# Side-chain swaps in an antibody Fv against the molybdopterin synthase sulfur carrier subunit

## The starting design

The starting design is an antibody Fv modelled against the molybdopterin synthase sulfur carrier subunit of Gammaproteobacteria, with heavy-chain loops making most of the contact. Structures and binding verdicts alike come from computation, and none is measured.

Target: MIKVLFFGRLGDIAGAEERKVSVPEQVRTVDDLRQLLGEDGEALAKALNEPQVMVAVNQDLVEWDHVFEDEDEVAFLPPVTGG

Starting design: VH: QVQLVQSGAEVKKPGASVKVSCKASGYIFTRYLISWVRQAPGQGLEWMGVIVGTIVLFYAQKLQGRVTMTTDTSTSTAYMELRSLRSDDTAVYYCARDTGYAFDVWGQGTTVTVSS VL: DIQMTQSPSSLSASVGDRVTITCRASEDISDYLSWYQQKPGKAPKLLIYAADKLQTGVPSRFSGSGSGTDFTLTISSLQPEDFATYYCQQDYSPITFGQGTKLEIK

Structure prediction before any mutation:
């Protein structure tokens, strides 16, 4: 079981700021998780796959190939760019 | 009734530091990003960096090494500290809530004057 | 960094006029563009986001258009309270603002 947070406009699109998610064994990376969550609907799938969306695990920014662990907090951040 | 209220004006000498606060109300503080933007007298807007909750996402490259952004989530307050102040840091400093589309709510601004 | 160039830098207009301000990005920014109004001594106020979407509470005389590199803010019938400085902003890459367009009463 993991906690998924949707920040800013992503929460509006997901219909919730927070979800608790049971993940299948084959969902190992945060990119896998993004694709799993996108199965809920086209709007969320499109929003999470925007090129500038970022992901954090336990409040640290990670790359999309990061392997998360059970009980992790995974946050999706809307496009913001710093440089 | 989303609101960002900033700390008062500061007068500093070159080489000092300044820490500006930005208290948020009317929304779940940790759900949205806070950007800091400054504006020198008679000039345009300059983005300084962005933070969400306790996560610093980016600092503007020009300010890297001199700026620290933090939050206190128990008081819904964001802080921006700028060190090693120069006269060209004289500006109004704004905090703004970032929705991922744009900056939809701005603080009232904090004037920082750096003079000898 | 993506440079945002506004035109004109300033203009004078009368109440009731149609006003057009343009913003050009140095690179394709899709629709990641917003417009702000700023009056002297006040914080900027968001008018338009995502190039053409009107912020809640902003009068319908304000509209935005464009995508890619060329964007336009239009005020269809200028009101006394619209005299201000206008900024565009991109957030496709490192956030940058246009240099501003000062709109003055004639």
């Amino acid at each position: 079981m993991i906690k998924v947070l949707f920040f800013g406009r992503l929460g509006d699109i997901a219909g919730a700021e927070e979800r608790k998610v049971s993940v299948p064994e084959q969902v190992r990376t945060v990119d896998d998780l993004r694709q799993l969550l996108g199965e809920d609907g086209e709007a969320l799938a499109k929003a999470l796959n925007e090129p500038q969306v970022m992901v954090a695990v336990n409040q640290d920014l990670v790359e999309w190939d990061h392997v998360f662990e059970d009980e992790d907090e995974v946050a999706f951040l809307p496009p913001v760019t710093g440089g | 009734q989303v609101q960002l209220v900033q700390s008062g004006a500061e007068v500093k000498k070159p080489g000092a530091s300044v820490k500006v606060s930005c208290k948020a109300s009317g929304y779940i503080f940790t759900r949205y990003l806070i950007s800091w933007v400054r504006q020198a007298p008679g000039q345009g807007l300059e983005w300084m960096g962005v933070i969400v909750g306790t996560i610093v996402l980016f600092y503007a490259q020009k300010l890297q090494g001199r700026v620290t952004m933090t939050t206190d989530t128990s008081t819904s307050t964001a802080y921006m500290e700028l060190r090693s102040l120069r006269s060209d840091d004289t500006a109004v400093y704004y905090c703004a809530r970032d929705t991922g589309y744009a900056f939809d709510v701005w603080g009232q601004g904090t004037t920082v004057t750096v003079s000898s | 960094d993506i440079q945002m160039t506004q035109s004109p830098s300033s203009l004078s207009a009368s109440v009731g006029d149609r006003v057009t301000i343009t913003c050009r990005a140095s690179e394709d920014i899709s629709d990641y563009l917003s417009w702000y109004q700023q009056k002297p001594g006040k914080a900027p106020k968001l008018l338009i986001y995502a190039a053409d979407k009107l912020q809640t509470g902003v009068p319908s005389r304000f509209s935005g258009s464009g995508s890619g590199t060329d964007f336009t803010l239009t005020i269809s019938s200028l009101q006394p309270e619209d005299f201000a400085t206008y900024y565009c902003q991109q957030d496709y890459s490192p956030i940058t603002f246009g240099q501003g367009t000062k709109l003055e009463i004639k």

Numbering is sequential along each chain. Residues labelled heavy or light belong to the antibody, and unlabelled ones to the target.

In CDR-H2, heavy V52 rests on F7, heavy I55 on Q59 and L61, and heavy L57 on M54, L61 and L77. Heavy F58 spans M54 and the C-terminal tail from V80 to G82, while heavy L33 meets V80. In CDR-H3, heavy T99 and heavy Y101 engage R9. Light Y92 and light P94 reach Q52 and G83, respectively.

Each step is compared with the parent, the best design up to that point.

## CDR-H2 and the neighbouring CDR3 loops

Step 1 pairs heavy L57K with heavy Y101R, and its predicted binding is, in a word, worse. The variant cannot be placed reliably, so its contacts are unknown. Lysine brings a charge to a position facing hydrophobic M54, L61 and L77, and arginine replaces a ring lying against the positive R9. Either could be unfavourable, and the parent stays.

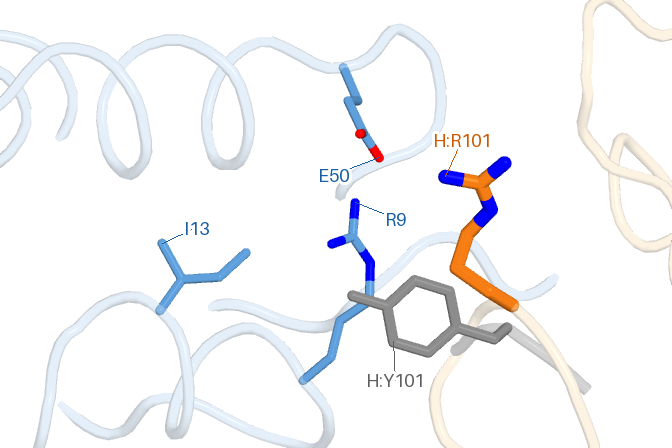
Heavy Y101R with R9, I13 and E50, showing the old side chain in gray, the new one in orange and target residues in blue. Here and below, any dashes link polar atoms that lie close in one sampled model; some don't hold up in repeat predictions, and the text doesn't count them.

Step 2, light Y92K, is classed as neutral for predicted affinity. The CDR-L3 tyrosine has a backbone hydrogen bond to Q52, whereas lysine only grazes that residue. The bond appears to contribute little, and the swap is not retained.

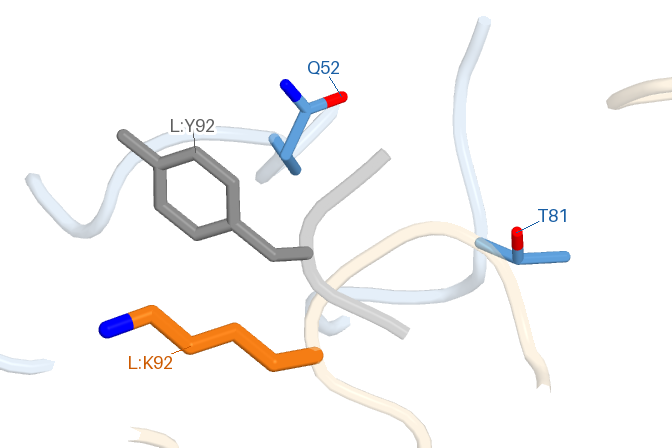
Light Y92K with Q52 and T81.

Step 3 combines heavy V52I and heavy F58R, with modelled binding that trails the parent's. No dependable pose emerges. Isoleucine adds bulk against F7, and arginine replaces the ring covering M54 and the tail. Crowding or lost hydrophobic contact could be responsible, and both swaps are dropped.

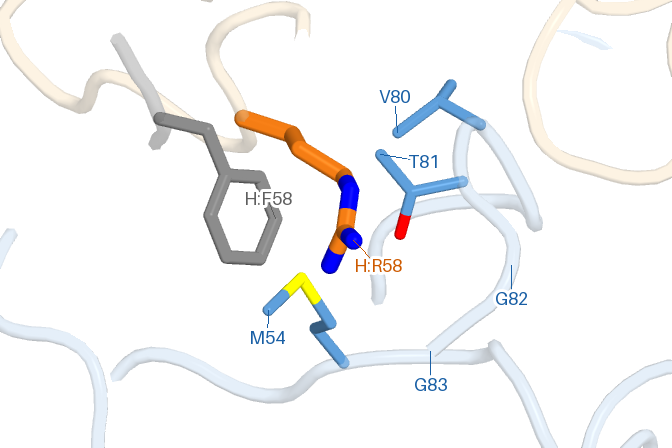
Heavy F58R with M54 and the tail from V80 to G83.

## CDR-H1 and CDR-H3, facing F7 and R9

Step 4, heavy L33F with heavy G100D, gives a better predicted binder than the parent. At heavy position 33, leucine's contact with V80 gives way to a ring against F7 and P78. Heavy G100 only skims R9, P78 and P79, but the aspartate settles against G8, R9 and P78, with a salt bridge to R9 and hydrogen bonds that include the R9 backbone. Light D91 also gains a salt bridge to R9, and heavy L57 trades L61 for V80.

Both swaps are carried forward. Aromatic packing and charge pairing each suit this surface, although their shares of the gain cannot be separated.

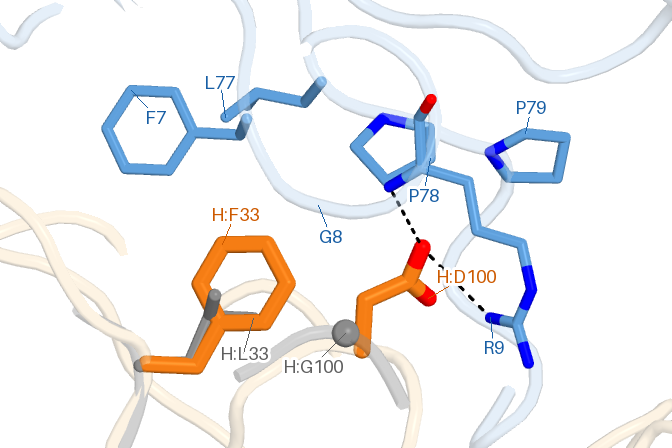
Heavy G100D and heavy L33F with F7, G8, R9 and P78, the old binder laid onto the new pose.

Step 5 makes heavy F33Y and heavy D100Y, and the prediction is far worse. Heavy Y33 meets V80 instead of F7 and P78. Heavy Y100 lies against F7, G8 and P78 but lacks the aspartate's bonds to R9, and the light D91 salt bridge disappears too. Releasing R9 is a plausible cause, though the added hydroxyl at heavy position 33 may contribute. Neither swap is kept.

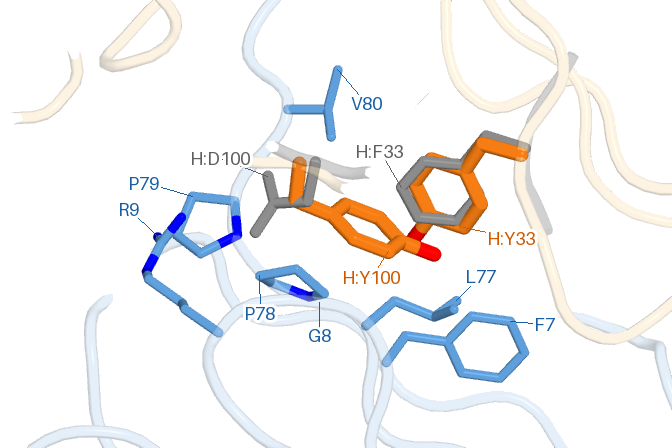
Heavy D100Y and heavy F33Y with F7, R9, P78 and V80.

Step 6, heavy T30L, is classed as reducing predicted affinity. The CDR-H1 threonine lightly brushes F7 and Q59, while leucine presses against F7 and the pose shifts. Heavy R31 leaves L5, its salt bridge with E18 and the like-charged K3, pairing with D12 instead. Heavy T54 gains contact with Q59, and heavy I55 with F7. The larger side chain seems to push the Fv into a less favourable seat, so threonine stays.

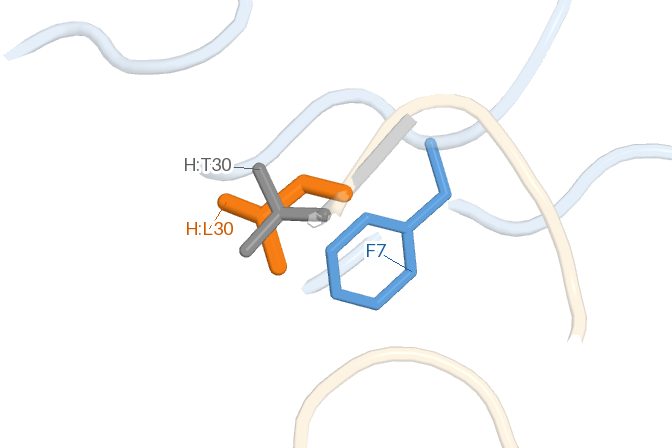
Heavy T30L with F7, the old binder laid onto the new pose.

## CDR-L3 at the tail, with the heavy loops

Step 7 joins heavy T54K and light P94Y, and computed binding surpasses the parent's. Heavy position 54 only just reaches Q59, whether as threonine or lysine. Light P94, by now against G82, becomes a tyrosine against T81. The ring offers the tail a broader surface, which may explain the gain, but neither swap is tested alone. Both enter the parent.

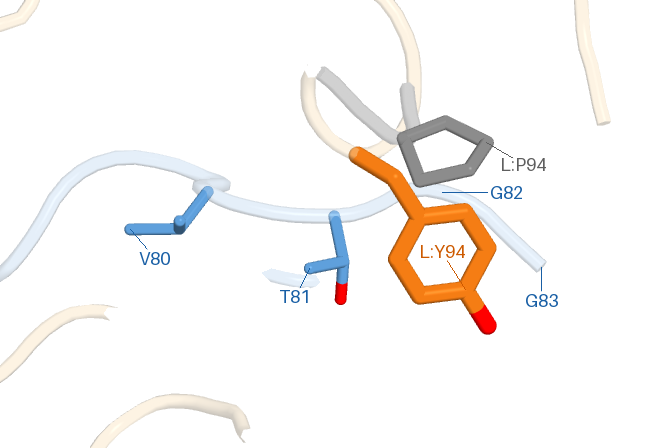
Light P94Y with the tail from V80 to G83.

Step 8, heavy Y101R with light S93M, gives a worse predicted binder. Heavy Y101 now rests against R9 and D12 and hydrogen-bonds to D12. Arginine makes a salt bridge to D12 but gives up that packing. Light M93 reaches T81, where serine only skirts G82 and G83, and light Y94 gains V80.

Meanwhile, heavy D100 loses P78, and light D91 exchanges its R9 salt bridge for a backbone hydrogen bond. Disturbance around R9 may outweigh the new contacts, and the pair is discarded.

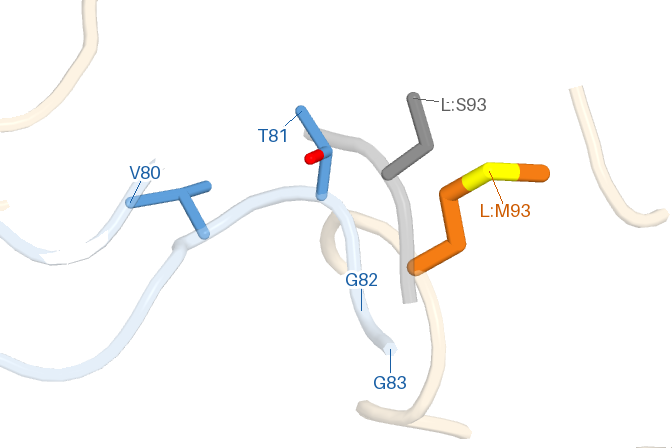
Light S93M with the tail from V80 to G83.

Step 9 introduces heavy G53K and light S93N, with a far worse predicted outcome. The original residues make only marginal contact, with Q59 and the tail's end respectively, and the variant has no trustworthy pose. Replacing glycine with a long side chain could strain CDR-H2, but no contacts are available to confirm this. The parent stands.

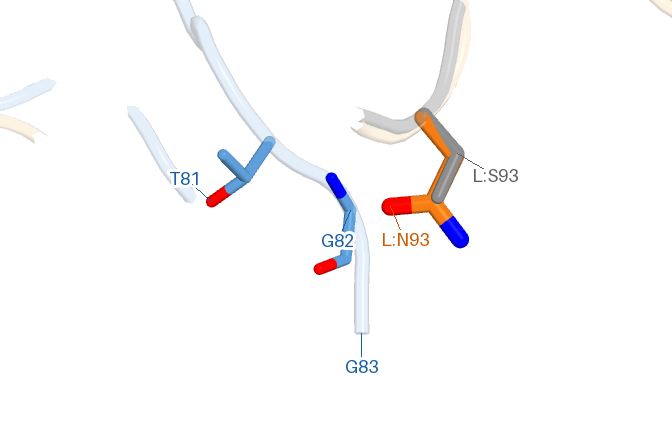
Light S93N with T81, G82 and G83, the variant laid onto the earlier design's pose.

Step 10, heavy Y101I with light Y92R, falls in the neutral class for predicted affinity. Isoleucine keeps contact with R9 but loses D12. Light R92 grazes G82 and G83, much as the tyrosine grazes G82. Either hydrophobic contact with R9 is enough here, or one swap offsets the other. Neither is adopted.

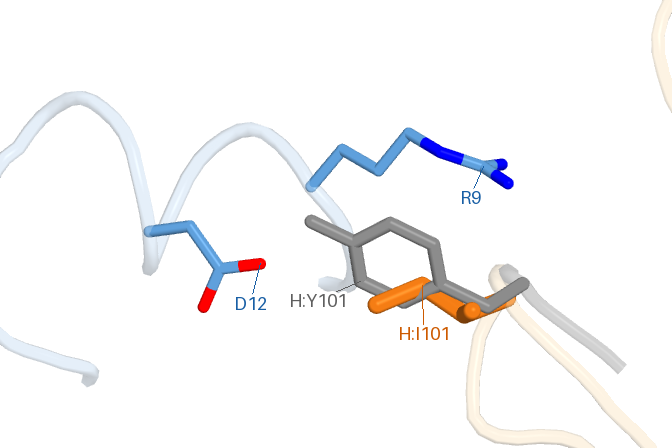
Heavy Y101I with R9 and D12.

## The heavy loops, from Q59 to R9

Step 11 combines heavy G53A and heavy I55L, and expected binding falls behind the parent's. Alanine, like glycine, scarcely meets Q59. Leucine keeps L61 but moves from Q59 to D60. This target loop may fit isoleucine's branching better, or CDR-H2 may need its glycine. Both swaps are set aside.

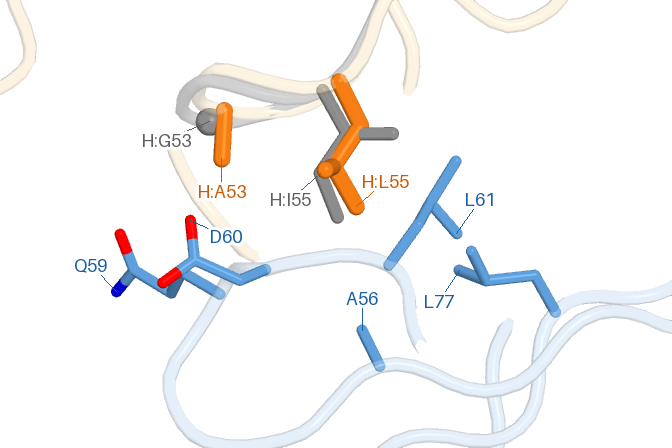
Heavy I55L and heavy G53A with Q59, D60 and L61.

Step 12, heavy D100V, gives a far worse predicted binder than the parent. Valine still touches G8 and P78, but loses the packing, salt bridge and hydrogen bonds with R9. Because this swap stands alone, it shows the value of the aspartate directly. Together with step 5, it suggests that nonpolar contact cannot replace a carboxylate here, and heavy D100 stays.

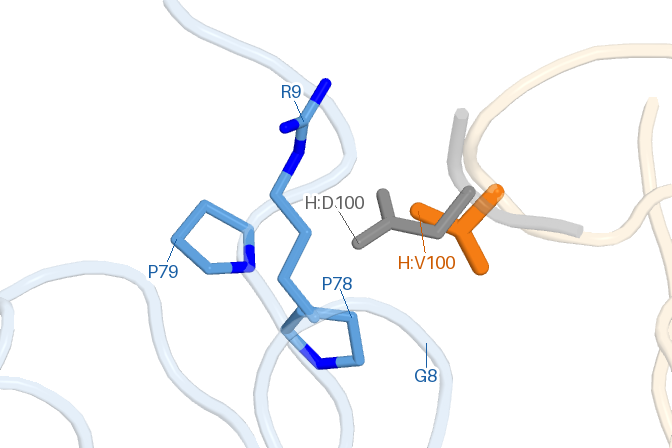
Heavy D100V with G8, R9, P78 and P79.

Step 13 pairs heavy R31F with heavy I55Y, and the computed verdict is far worse. Heavy F31 lies against F7 and E17, escaping the like charge of K3 but surrendering L5 and the E18 salt bridge. Heavy Y55 leaves L61, spreads over F7, A56, Q59 and A75, and hydrogen-bonds to E73.

The pose shifts, bringing heavy L57 onto L77 and heavy F58 onto M54. However, heavy F33 loses F7, and heavy D100 loses G8 and a backbone hydrogen bond to R9. The new rings appear to gain their contacts at the expense of the core, and neither is kept.

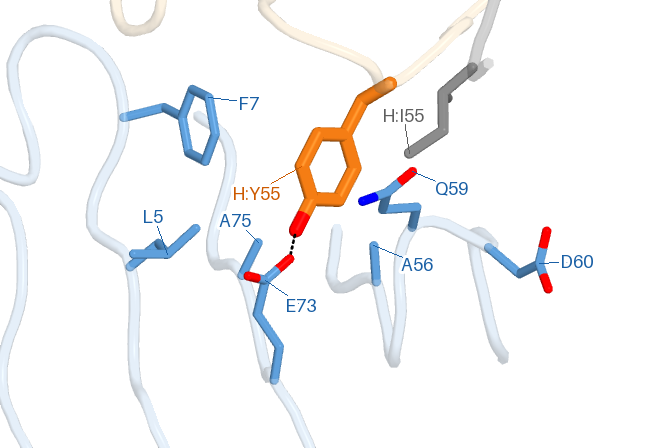
Heavy I55Y with F7, A56, Q59, E73 and A75.

Step 14, heavy Y101H, is classed as strongly reducing predicted affinity. Histidine keeps R9 but loses D12, and heavy D100 slips off P78, while light Y92 gains a main-chain hydrogen bond with G82. Losing D12 may not be the whole explanation, since the isoleucine variant of step 10 loses it too and holds level. A polar ring may cover R9 less well than a more hydrophobic side chain. Tyrosine remains.

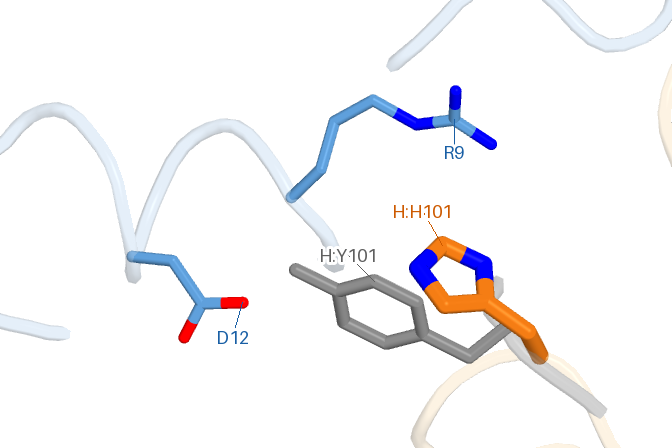
Heavy Y101H with R9 and D12.

Step 15, heavy T30K, leaves modelled binding far behind the parent's. Threonine sits just within reach of F7 and Q59, and the lysine variant cannot be positioned with confidence. Taken with heavy T30L, this suggests little tolerance for a longer side chain, whether charged or hydrophobic. The swap is dropped.

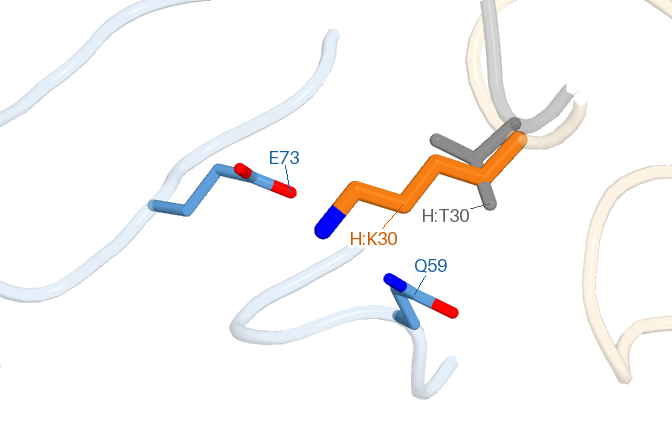
Heavy T30K with Q59 and E73, the variant laid onto the earlier design's pose.

## The light chain, at the tail and R9

Step 16 repeats light Y92K on the current parent and gives a better predicted binder. Tyrosine grazes G82, and lysine grazes T81 and G82, so the contacts do not explain the gain. The same swap is neutral in step 2, which indicates that its effect depends on the rest of the design. It is carried forward.

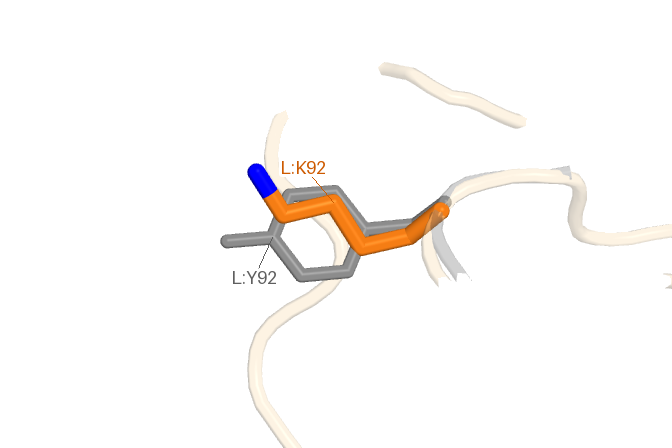
Light Y92K, with no target residue close enough to be drawn.

Step 17 makes light Y32L and light Y94L, and predicted binding is far worse. In CDR-L1, light Y32 lies against R9, whereas leucine finds no lasting contact. Light Y94 rests on T81 and makes a main-chain hydrogen bond with V80, while its replacement only skims T81 and G82. Leucine seems to lack the reach or flat face needed at one or both sites, so the tyrosines stay.

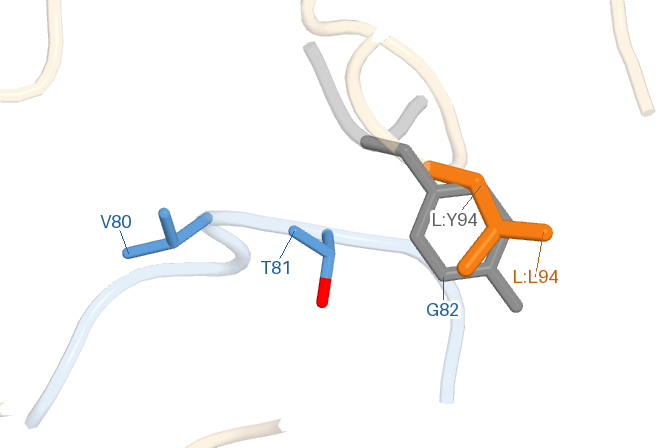
Light Y94L with V80, T81 and G82.

## The assembled interface

The best design overall comes from step 16 and carries heavy L33F, heavy T54K, heavy G100D, light Y92K and light P94Y. Its predicted binding is far better than that of the starting design, and its interface is modelled with confidence.

Final design: VH: QVQLVQSGAEVKKPGASVKVSCKASGYIFTRYFISWVRQAPGQGLEWMGVIVGKIVLFYAQKLQGRVTMTTDTSTSTAYMELRSLRSDDTAVYYCARDTDYAFDVWGQGTTVTVSS VL: DIQMTQSPSSLSASVGDRVTITCRASEDISDYLSWYQQKPGKAPKLLIYAADKLQTGVPSRFSGSGSGTDFTLTISSLQPEDFATYYCQQDKSYITFGQGTKLEIK

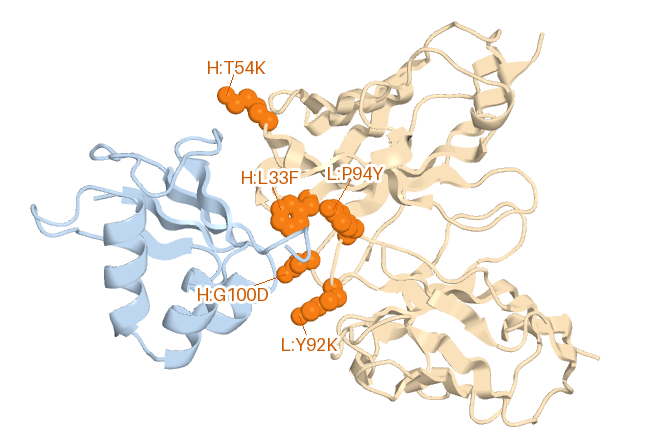
The whole final complex, with the target in pale blue, the binder in pale orange and side chains that differ from the start as orange spheres.

The predictions favour a binder that surrounds R9 with acids and rings. Heavy D100 and light D91 supply salt bridges, while heavy Y101 and light Y32 lie against the arginine, the former also hydrogen-bonding to D12. Single swaps support aspartate over valine at heavy position 100, and tyrosine over histidine at heavy position 101.

Beside this site, the favoured designs offer hydrophobic side chains: heavy F33 against F7, L77 and P78, heavy V52 against F7, heavy I55 against Q59 and L61, and heavy L57 against M54 and V80. The tail is met by heavy V50 and by the rings of heavy F58 and light Y94. At the rim, heavy R31 pairs with E18, and lysine is preferred at light position 92 for reasons the contacts leave open.

The predictions disfavour lengthening heavy T30 or removing the charge of heavy D100. On the weaker evidence of paired swaps, they also discourage positive charge at heavy positions 57, 58 and 101, replacing heavy G53, and exchanging light Y32 and light Y94 for leucine. Added contacts tend not to help when they displace the Fv or loosen its hold on R9.